# Substitutions in a minibinder against a bacterial Lrp/AsnC domain

The binder covers a surface made of an exposed strand and neighboring helices on its target, a bacterial Lrp/AsnC ligand binding domain-containing protein. The starting design, an 83-residue minibinder, pairs its first strand with that target strand and sets its helices against the surrounding surface. Nothing here is measured: structures and outcomes alike are computed predictions.

Target sequence: MITAIVTLSCEVGKVHTVAEELVACPGIAEVYSISGEFDIMAMVRVKEYDDLATTVTEGIAAIDGITSTRTNMAFRCYCKQNMERVWGEFIGDGE

Starting binder sequence: SKREEFKEIFGMTPEQMLEFARENDANFIFEFDPDVFERVARIFERLAEDLAVDITVDRKTNTITLNAELMIEIARRIIEADS

Predicted complex (target, then binder):
Amino acid sequence: MITAIVTLSCEVGKVHTVAEELVACPGIAEVYSISGEFDIMAMVRVKEYDDLATTVTEGIAAIDGITSTRTNMAFRCYCKQNMERVWGEFIGDGE
Amino acid sequence: SKREEFKEIFGMTPEQMLEFARENDANFIFEFDPDVFERVARIFERLAEDLAVDITVDRKTNTITLNAELMIEIARRIIEADS
Repeated sequence: MITAIVTLSCEVGKVHTVAEELVACPGIAEVYSISGEFDIMAMVRVKEYDDLATTVTEGIAAIDGITSTRTNMAFRCYCKQNMERVWGEFIGDGE
Repeated sequence: SKREEFKEIFGMTPEQMLEFARENDANFIFEFDPDVFERVARIFERLAEDLAVDITVDRKTNTITLNAELMIEIARRIIEADS
């Protein structure tokens, strides 16, 4: 399961329209109108990369009225395996 | 293997991660068990120092946030280690 949180800013008067189009996108689980720096928060939940790319890279990008996006990919690393060893190997401490 | 462990954590290959991170300029947020958080955070902090970039380490939520540049570098290292 891949989780992304996409926050969006919209053109004036477009928040409702953009939110409705987001709700219709496959792969978007939840859509919230929010206050502050951004106008909308969308929760993306998909099982594999192809669905992530379709939803985020293509689907959200095709919606008119979006002025900016910020995407946060979220990962839970709670497994009891040695995460210190695993991430040490990924990053390669090998000077 | 590193590629298998990467796919278990991310749900995608390192090559797919490179493609996504280059196109979307995303942030990558990792939540760890409290037992290991500080040890893992030091690994990320050393990488950030080596590359002269910032990371966010949030000790209240046990999360580490990387930008796309760092995530690209990690994916590249895994790909190159296999070649």

Each variant is built on the best design so far and compared with it.

## 1. V36I

Binder V36, in the loop after the first strand, only grazes target M83. With V36I, the binder is predicted to be on par with the starting design. The longer isoleucine rests against M83, and binder R46 gains contact with target D93, but these additions appear to count for little here. The substitution is not kept.

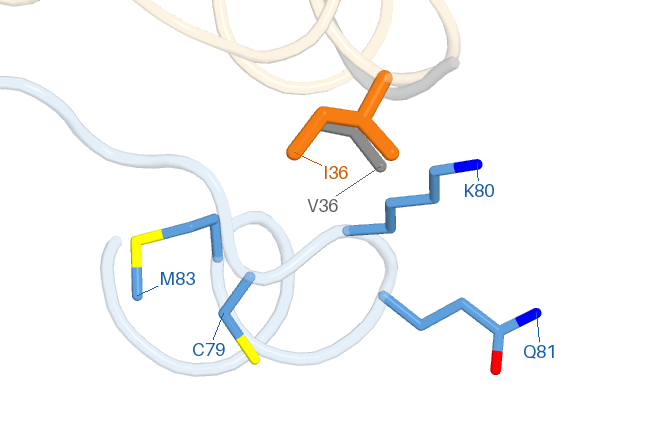
V36I is shown with the old side chain in gray, the new one in orange, and target C79, K80, Q81 and M83 in blue. Each close-up shows one of several predicted models, with close polar atoms joined by dashes; the discussion ignores those that don't recur across predictions.

## 2. I43M

Binder I43, in helix 3, lies against target E84, G88 and I91. I43M has a neutral influence on predicted binding and is set aside. Methionine trades target I91 for W87, while binder F32 and V40 lose contact with target M83. The flexible side chain seems to redistribute the packing without improving it.

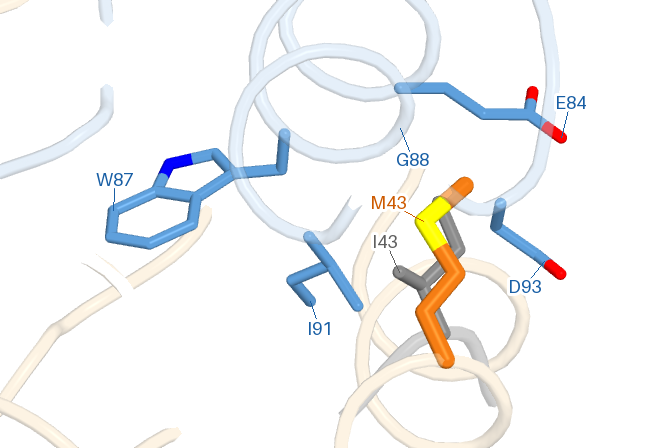
I43M is shown with target E84, W87, G88, I91 and D93.

## 3. N27F

Binder N27, in the first strand, forms backbone hydrogen bonds with target T71 and M73, and both touches and hydrogen bonds to target N72. The change to phenylalanine is predicted to be strongly destabilizing for binding and is dropped. No reliable complex emerges, so the new contacts are unknown. A bulky ring without hydrogen-bonding groups may be unable to replace the small amide beside the paired strands.

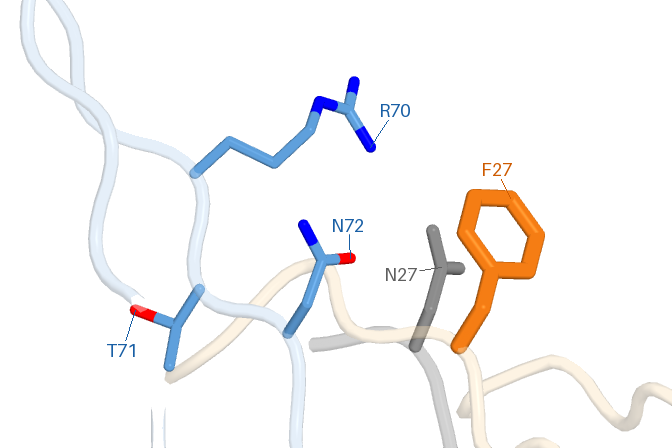
N27F is shown with target R70, T71 and N72.

## 4. I43V

I43V shortens the binder side chain that meets target E84, G88 and I91. The variant is expected to bind about as well as the starting design, which stays in place. Valine retains only the contact with I91. Since methionine is also tolerated, the exact shape of this nonpolar side chain appears to matter little.

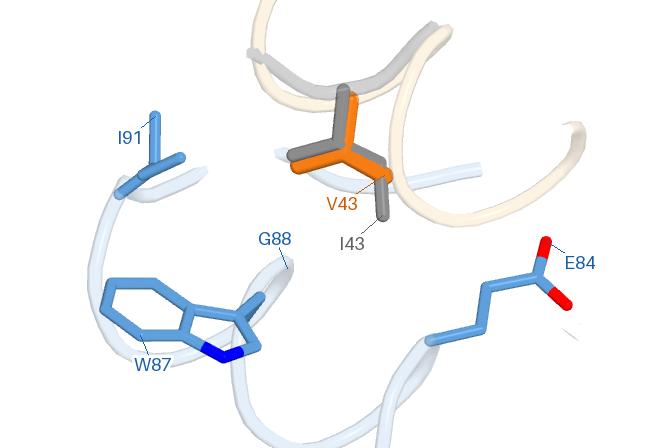
I43V is shown with target E84, W87, G88 and I91.

## 5. V40H

Binder V40, in helix 3, sits against target M83, E84 and W87. V40H favors predicted binding and is carried forward. Histidine only brushes M83 and W87, so its own contacts do not explain the gain. Elsewhere, binder F6 reaches target V86, binder F10 reaches M83, and binder K2 exchanges its earlier contacts with target E89 for a salt bridge. The benefit may come from this resettling of helix 1.

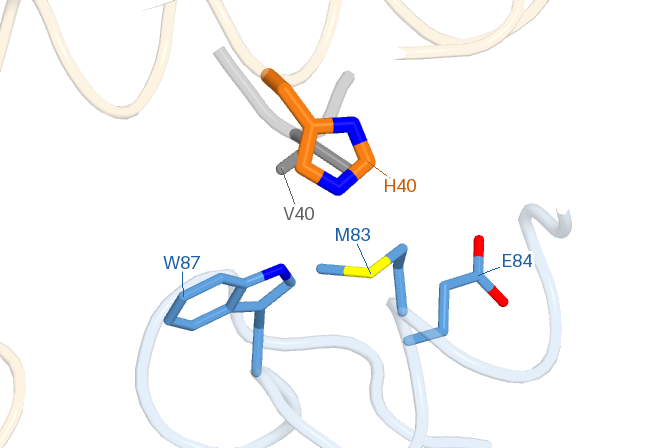
V40H is shown with target M83, E84 and W87.

## 6. K2R and D33S

This variant combines K2R and D33S. Binder K2, in helix 1, forms a salt bridge with target E89, while binder loop residue D33 bonds to the backbone of target C77 and touches Y78. The pair is predicted to make a better binder than the best design so far, and both substitutions are kept.

Arginine preserves the salt bridge and reaches target F90, although it approaches the like charge of target R85. Serine still touches Y78, which gains a hydrogen bond and packing from binder E31. Either the longer reach of arginine or the smaller, uncharged loop residue could be responsible.

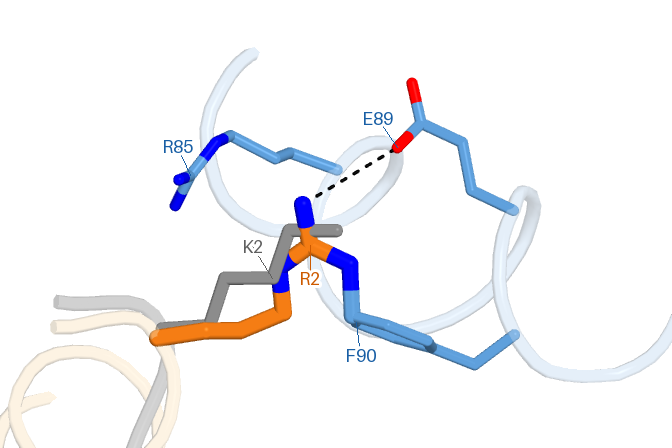
K2R is shown with target R85, E89 and F90.

## 7. F20Y and H40M

F20Y alters a binder helix 2 residue nestled among target Y49, L52, V56, T71 and M73, and H40M alters a helix 3 residue that now contacts target M83, E84 and W87. The computed effect is strongly destabilizing for binding, and neither is retained. The binder cannot be placed with confidence. Burying a tyrosine hydroxyl in a largely nonpolar patch is a plausible cause, but the methionine may also contribute.

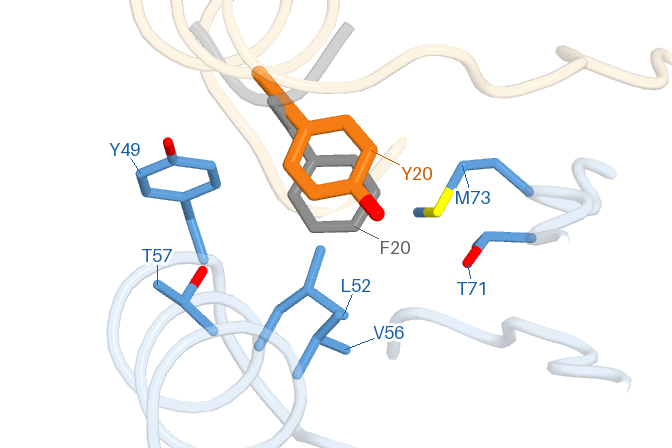
F20Y is shown with target Y49, L52, V56, T57, T71 and M73.

## 8. V36I

V36I is now made in a binder carrying K2R, D33S and V40H, where V36 contacts target K80. The substitution strongly favors predicted binding and joins the best design so far. Isoleucine spans target K80 and M83. Binder F10 and M12 gain contacts with target V86 and L52, respectively, while the salt bridge from binder R39 to target E84 is lost.

The same substitution is neutral in variant 1. The intervening changes probably position the loop so that an extra methyl group makes useful nonpolar contact.

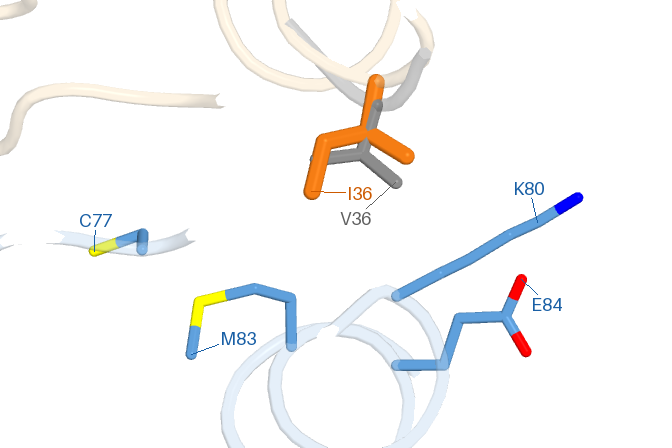
V36I is shown with target C77, K80, M83 and E84.

## 9. S33E

Binder S33 now shares a backbone hydrogen bond with target C77 and leans on Y78. S33E is expected to give a poorer binder than the best design so far and is not adopted. Glutamate keeps both contacts, but binder E31 loses its hydrogen bond and packing with Y78. A second carboxylate nearby may displace E31, which also lacks these contacts in the aspartate-bearing parent of variant 6.

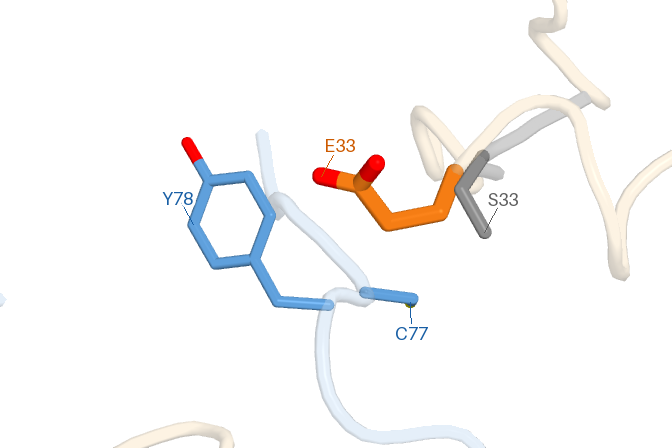
S33E is shown with target C77 and Y78.

## 10. S33I

S33I puts a branched, nonpolar side chain at the same binder position beside target C77 and Y78. The change is modelled as destabilizing for binding, so serine stays. Local contacts persist, but binder F6, M12 and F32 lose their respective contacts with target W87, L52 and M83. Because both glutamate and isoleucine fall short of serine, size may matter more than charge in this loop.

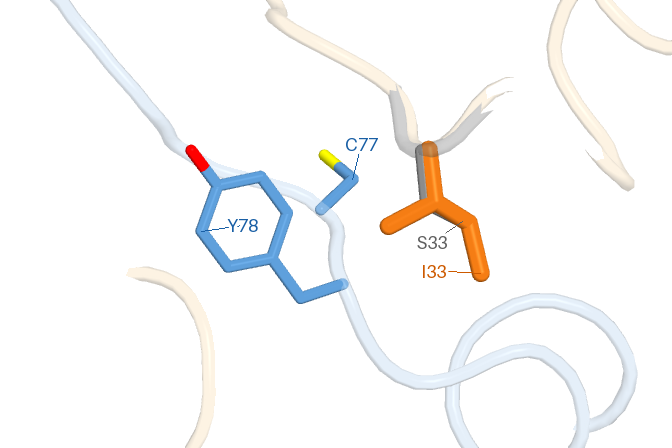
S33I is shown with target C77 and Y78.

## 11. F28I

Binder F28, in the first strand, presses against target M73 and F75. F28I strongly disfavors predicted binding and is discarded. The prediction offers no dependable bound arrangement. Isoleucine is also hydrophobic, so the result suggests that this site needs the reach and flat face of the ring.

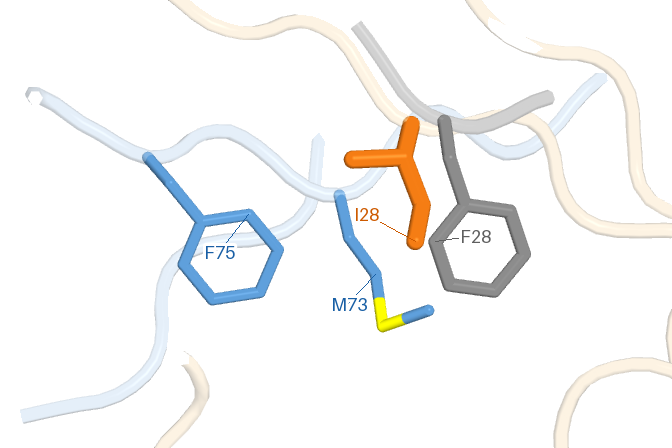
F28I is shown with target M73 and F75.

## 12. F30L and I78W

F30L changes a binder strand residue that contacts target F75, C77 and W87, and I78W changes a binder helix 4 residue that contacts target W87 and F90. The predicted result is a much poorer binder, and both are left behind. Leucine loses F75, tryptophan adds target V86, and binder E5 loses its salt bridge to target R85. Less bulk on the strand or more on the helix could shift the packing around W87, and this variant does not separate the two.

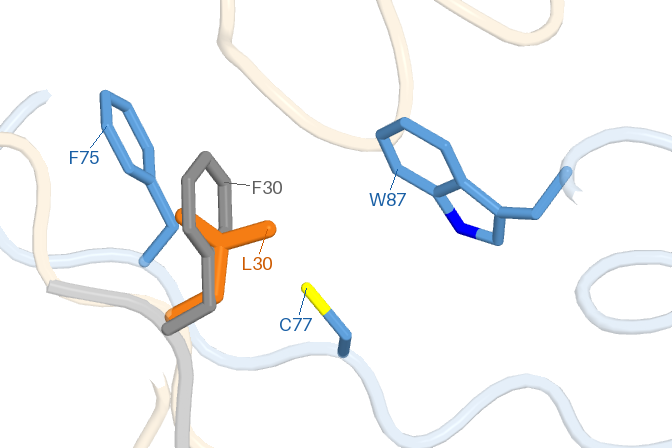
F30L is shown with target F75, C77 and W87.

## 13. M12V and H40I

M12V shortens a binder loop residue that reaches target I2, Y49 and L52, while H40I replaces the binder histidine lying against target W87. Together they are predicted to destabilize binding severely, and neither is kept. The bound position is too uncertain for contacts to be read. Valine may fall short of the methionine's patch, or isoleucine may fit poorly beside W87.

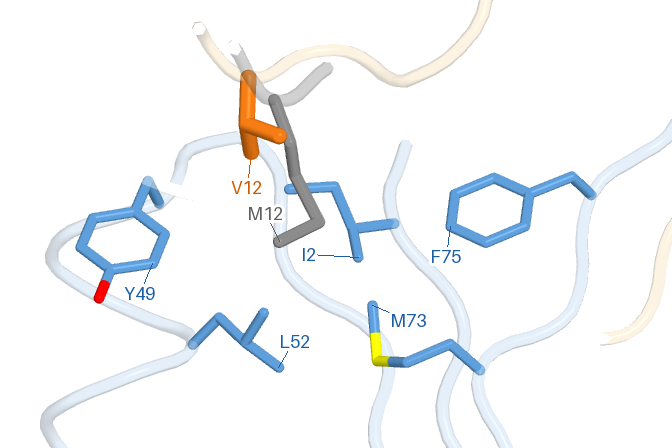
M12V is shown with target I2, Y49, L52, M73 and F75.

## 14. M12R and R77F

M12R introduces a charge where binder M12 meets target I2, Y49 and L52, and R77F removes one where binder helix 4 meets target F90. The combination strongly disfavors computed binding and is dropped. No trustworthy structure of the complex results. Arginine would be costly to bury in a nonpolar patch, although either substitution could account for the loss.

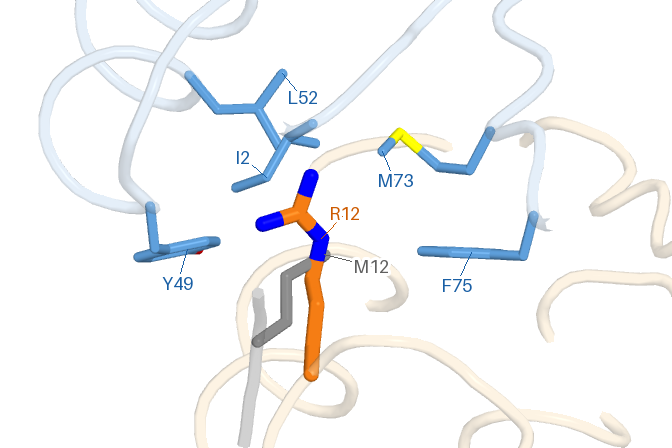
M12R, with the variant laid onto the earlier design's pose, is shown with target I2, Y49, L52, M73 and F75.

## 15. I9Q and I36E

I9Q and I36E make two binder isoleucines polar: I9 in helix 1 touches target N82, and I36 spans target K80 and M83. The variant is predicted to be a poorer binder than the best design so far and is not retained. Glutamine hydrogen bonds to the backbone of target R76 and contacts M83 and V86. Glutamate keeps M83 but loses K80, forming no salt bridge with it, and binder S33 loses its backbone bond to target C77. Looser loop packing may outweigh the new hydrogen bond, though neither substitution is tested alone.

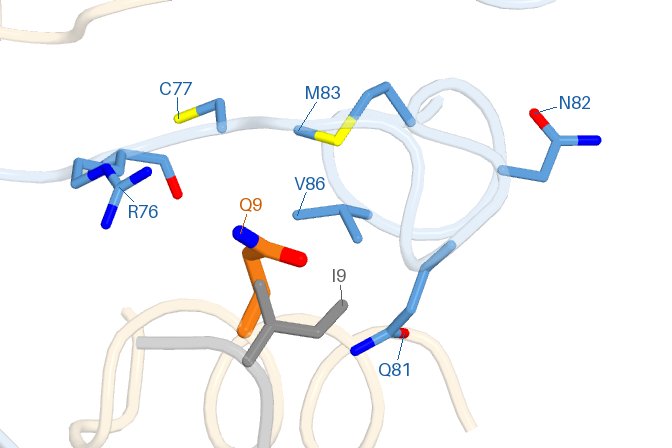
I9Q is shown with target R76, C77, Q81, N82, M83 and V86.

## 16. R77F

R77F, now on its own, replaces the binder arginine that rests on target F90. The change is predicted to be strongly destabilizing for binding and is rejected. Phenylalanine still contacts F90, so the local contacts do not explain the drop. Binder F6, F10 and M12 lose target W87, V86 and L52, respectively, suggesting a wider shift. R77F could therefore suffice to explain variant 14, leaving the effect of M12R unresolved.

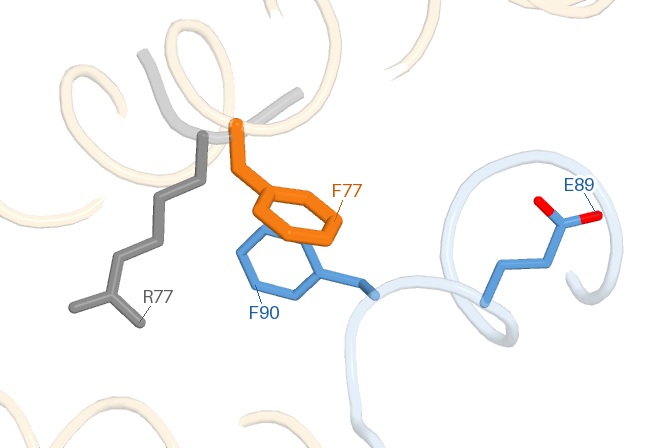
R77F is shown with target E89 and F90.

## 17. E31Y

Binder E31 pairs its backbone with target F75 and C77, forms a salt bridge with target R76, and both hydrogen bonds to and touches target Y78. E31Y strongly disfavors predicted binding, so glutamate remains. The placement of this variant is uncertain. Tyrosine cannot supply the negative charge that complements R76, and its ring may crowd the end of the strand.

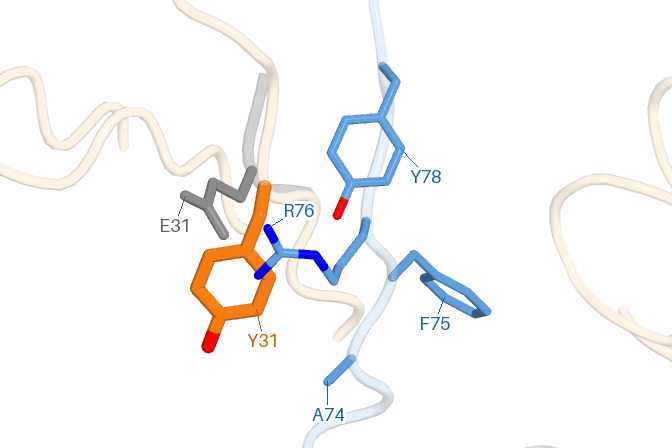
E31Y is shown with target A74, F75, R76 and Y78.

## 18. F30L

F30L alone replaces the binder ring that contacts target F75, C77 and W87. The variant is expected to be a far poorer binder than the best design so far and is not kept. Leucine holds F75 and C77 but loses W87, and binder F6 loses target V86 and W87. Here and in variant 12, leucine misses one of the two target rings, suggesting that it is too small to bridge them.

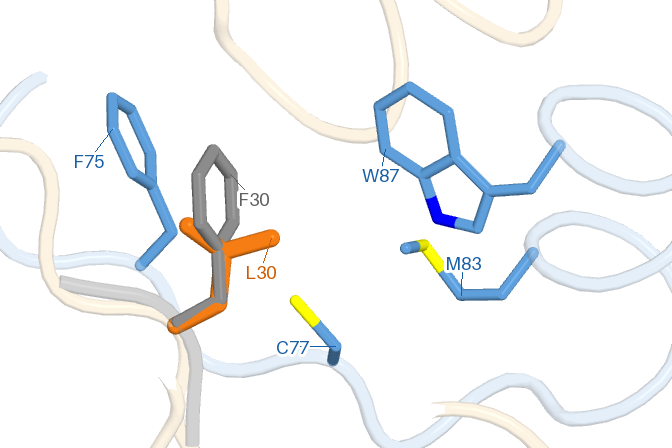
F30L is shown with target F75, C77, M83 and W87.

## The best design overall

Variant 8 is the best design, carrying K2R, D33S, V36I and V40H. It is predicted to bind far better than the starting design, and its interface is modelled with confidence.

Final binder sequence: SRREEFKEIFGMTPEQMLEFARENDANFIFEFSPDIFERHARIFERLAEDLAVDITVDRKTNTITLNAELMIEIARRIIEADS

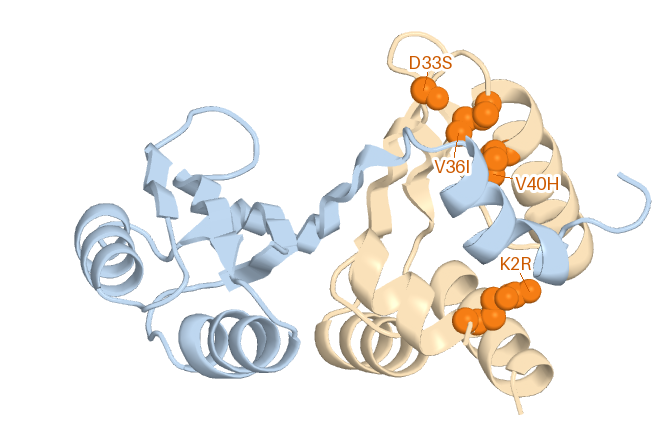
The whole final complex is shown with the target in pale blue, the binder in pale orange, and the side chains that differ from the start as orange spheres.

## What this target wants from a binder

The predictions favor a binder strand that pairs with the target backbone from T71 to C77. Along it, they prefer asparagine at binder position 27 beside target N72, phenylalanines at 28 and 30 over target M73, F75, C77 and W87, and glutamate at 31 facing target R76 and Y78. Each single substitution tried at these positions carries a large predicted cost.

Beyond the strand, the favored binder has a small serine at 33, a nonpolar isoleucine at 36 against target K80 and M83, histidine rather than valine at 40, and arginine rather than phenylalanine at 77. The benefit of isoleucine appears only once the other retained substitutions are present. Binder M12 and F20 cover the hydrophobic patch around target Y49 and L52, and binder R2 pairs with target E89, although these positions are tested only in combinations. Binder position 43 tolerates both methionine and valine in the starting design.

The predictions argue against shrinking the strand's aromatic residues, replacing its polar residues with rings, enlarging binder residue 33, or making binder positions 9 and 36 polar together.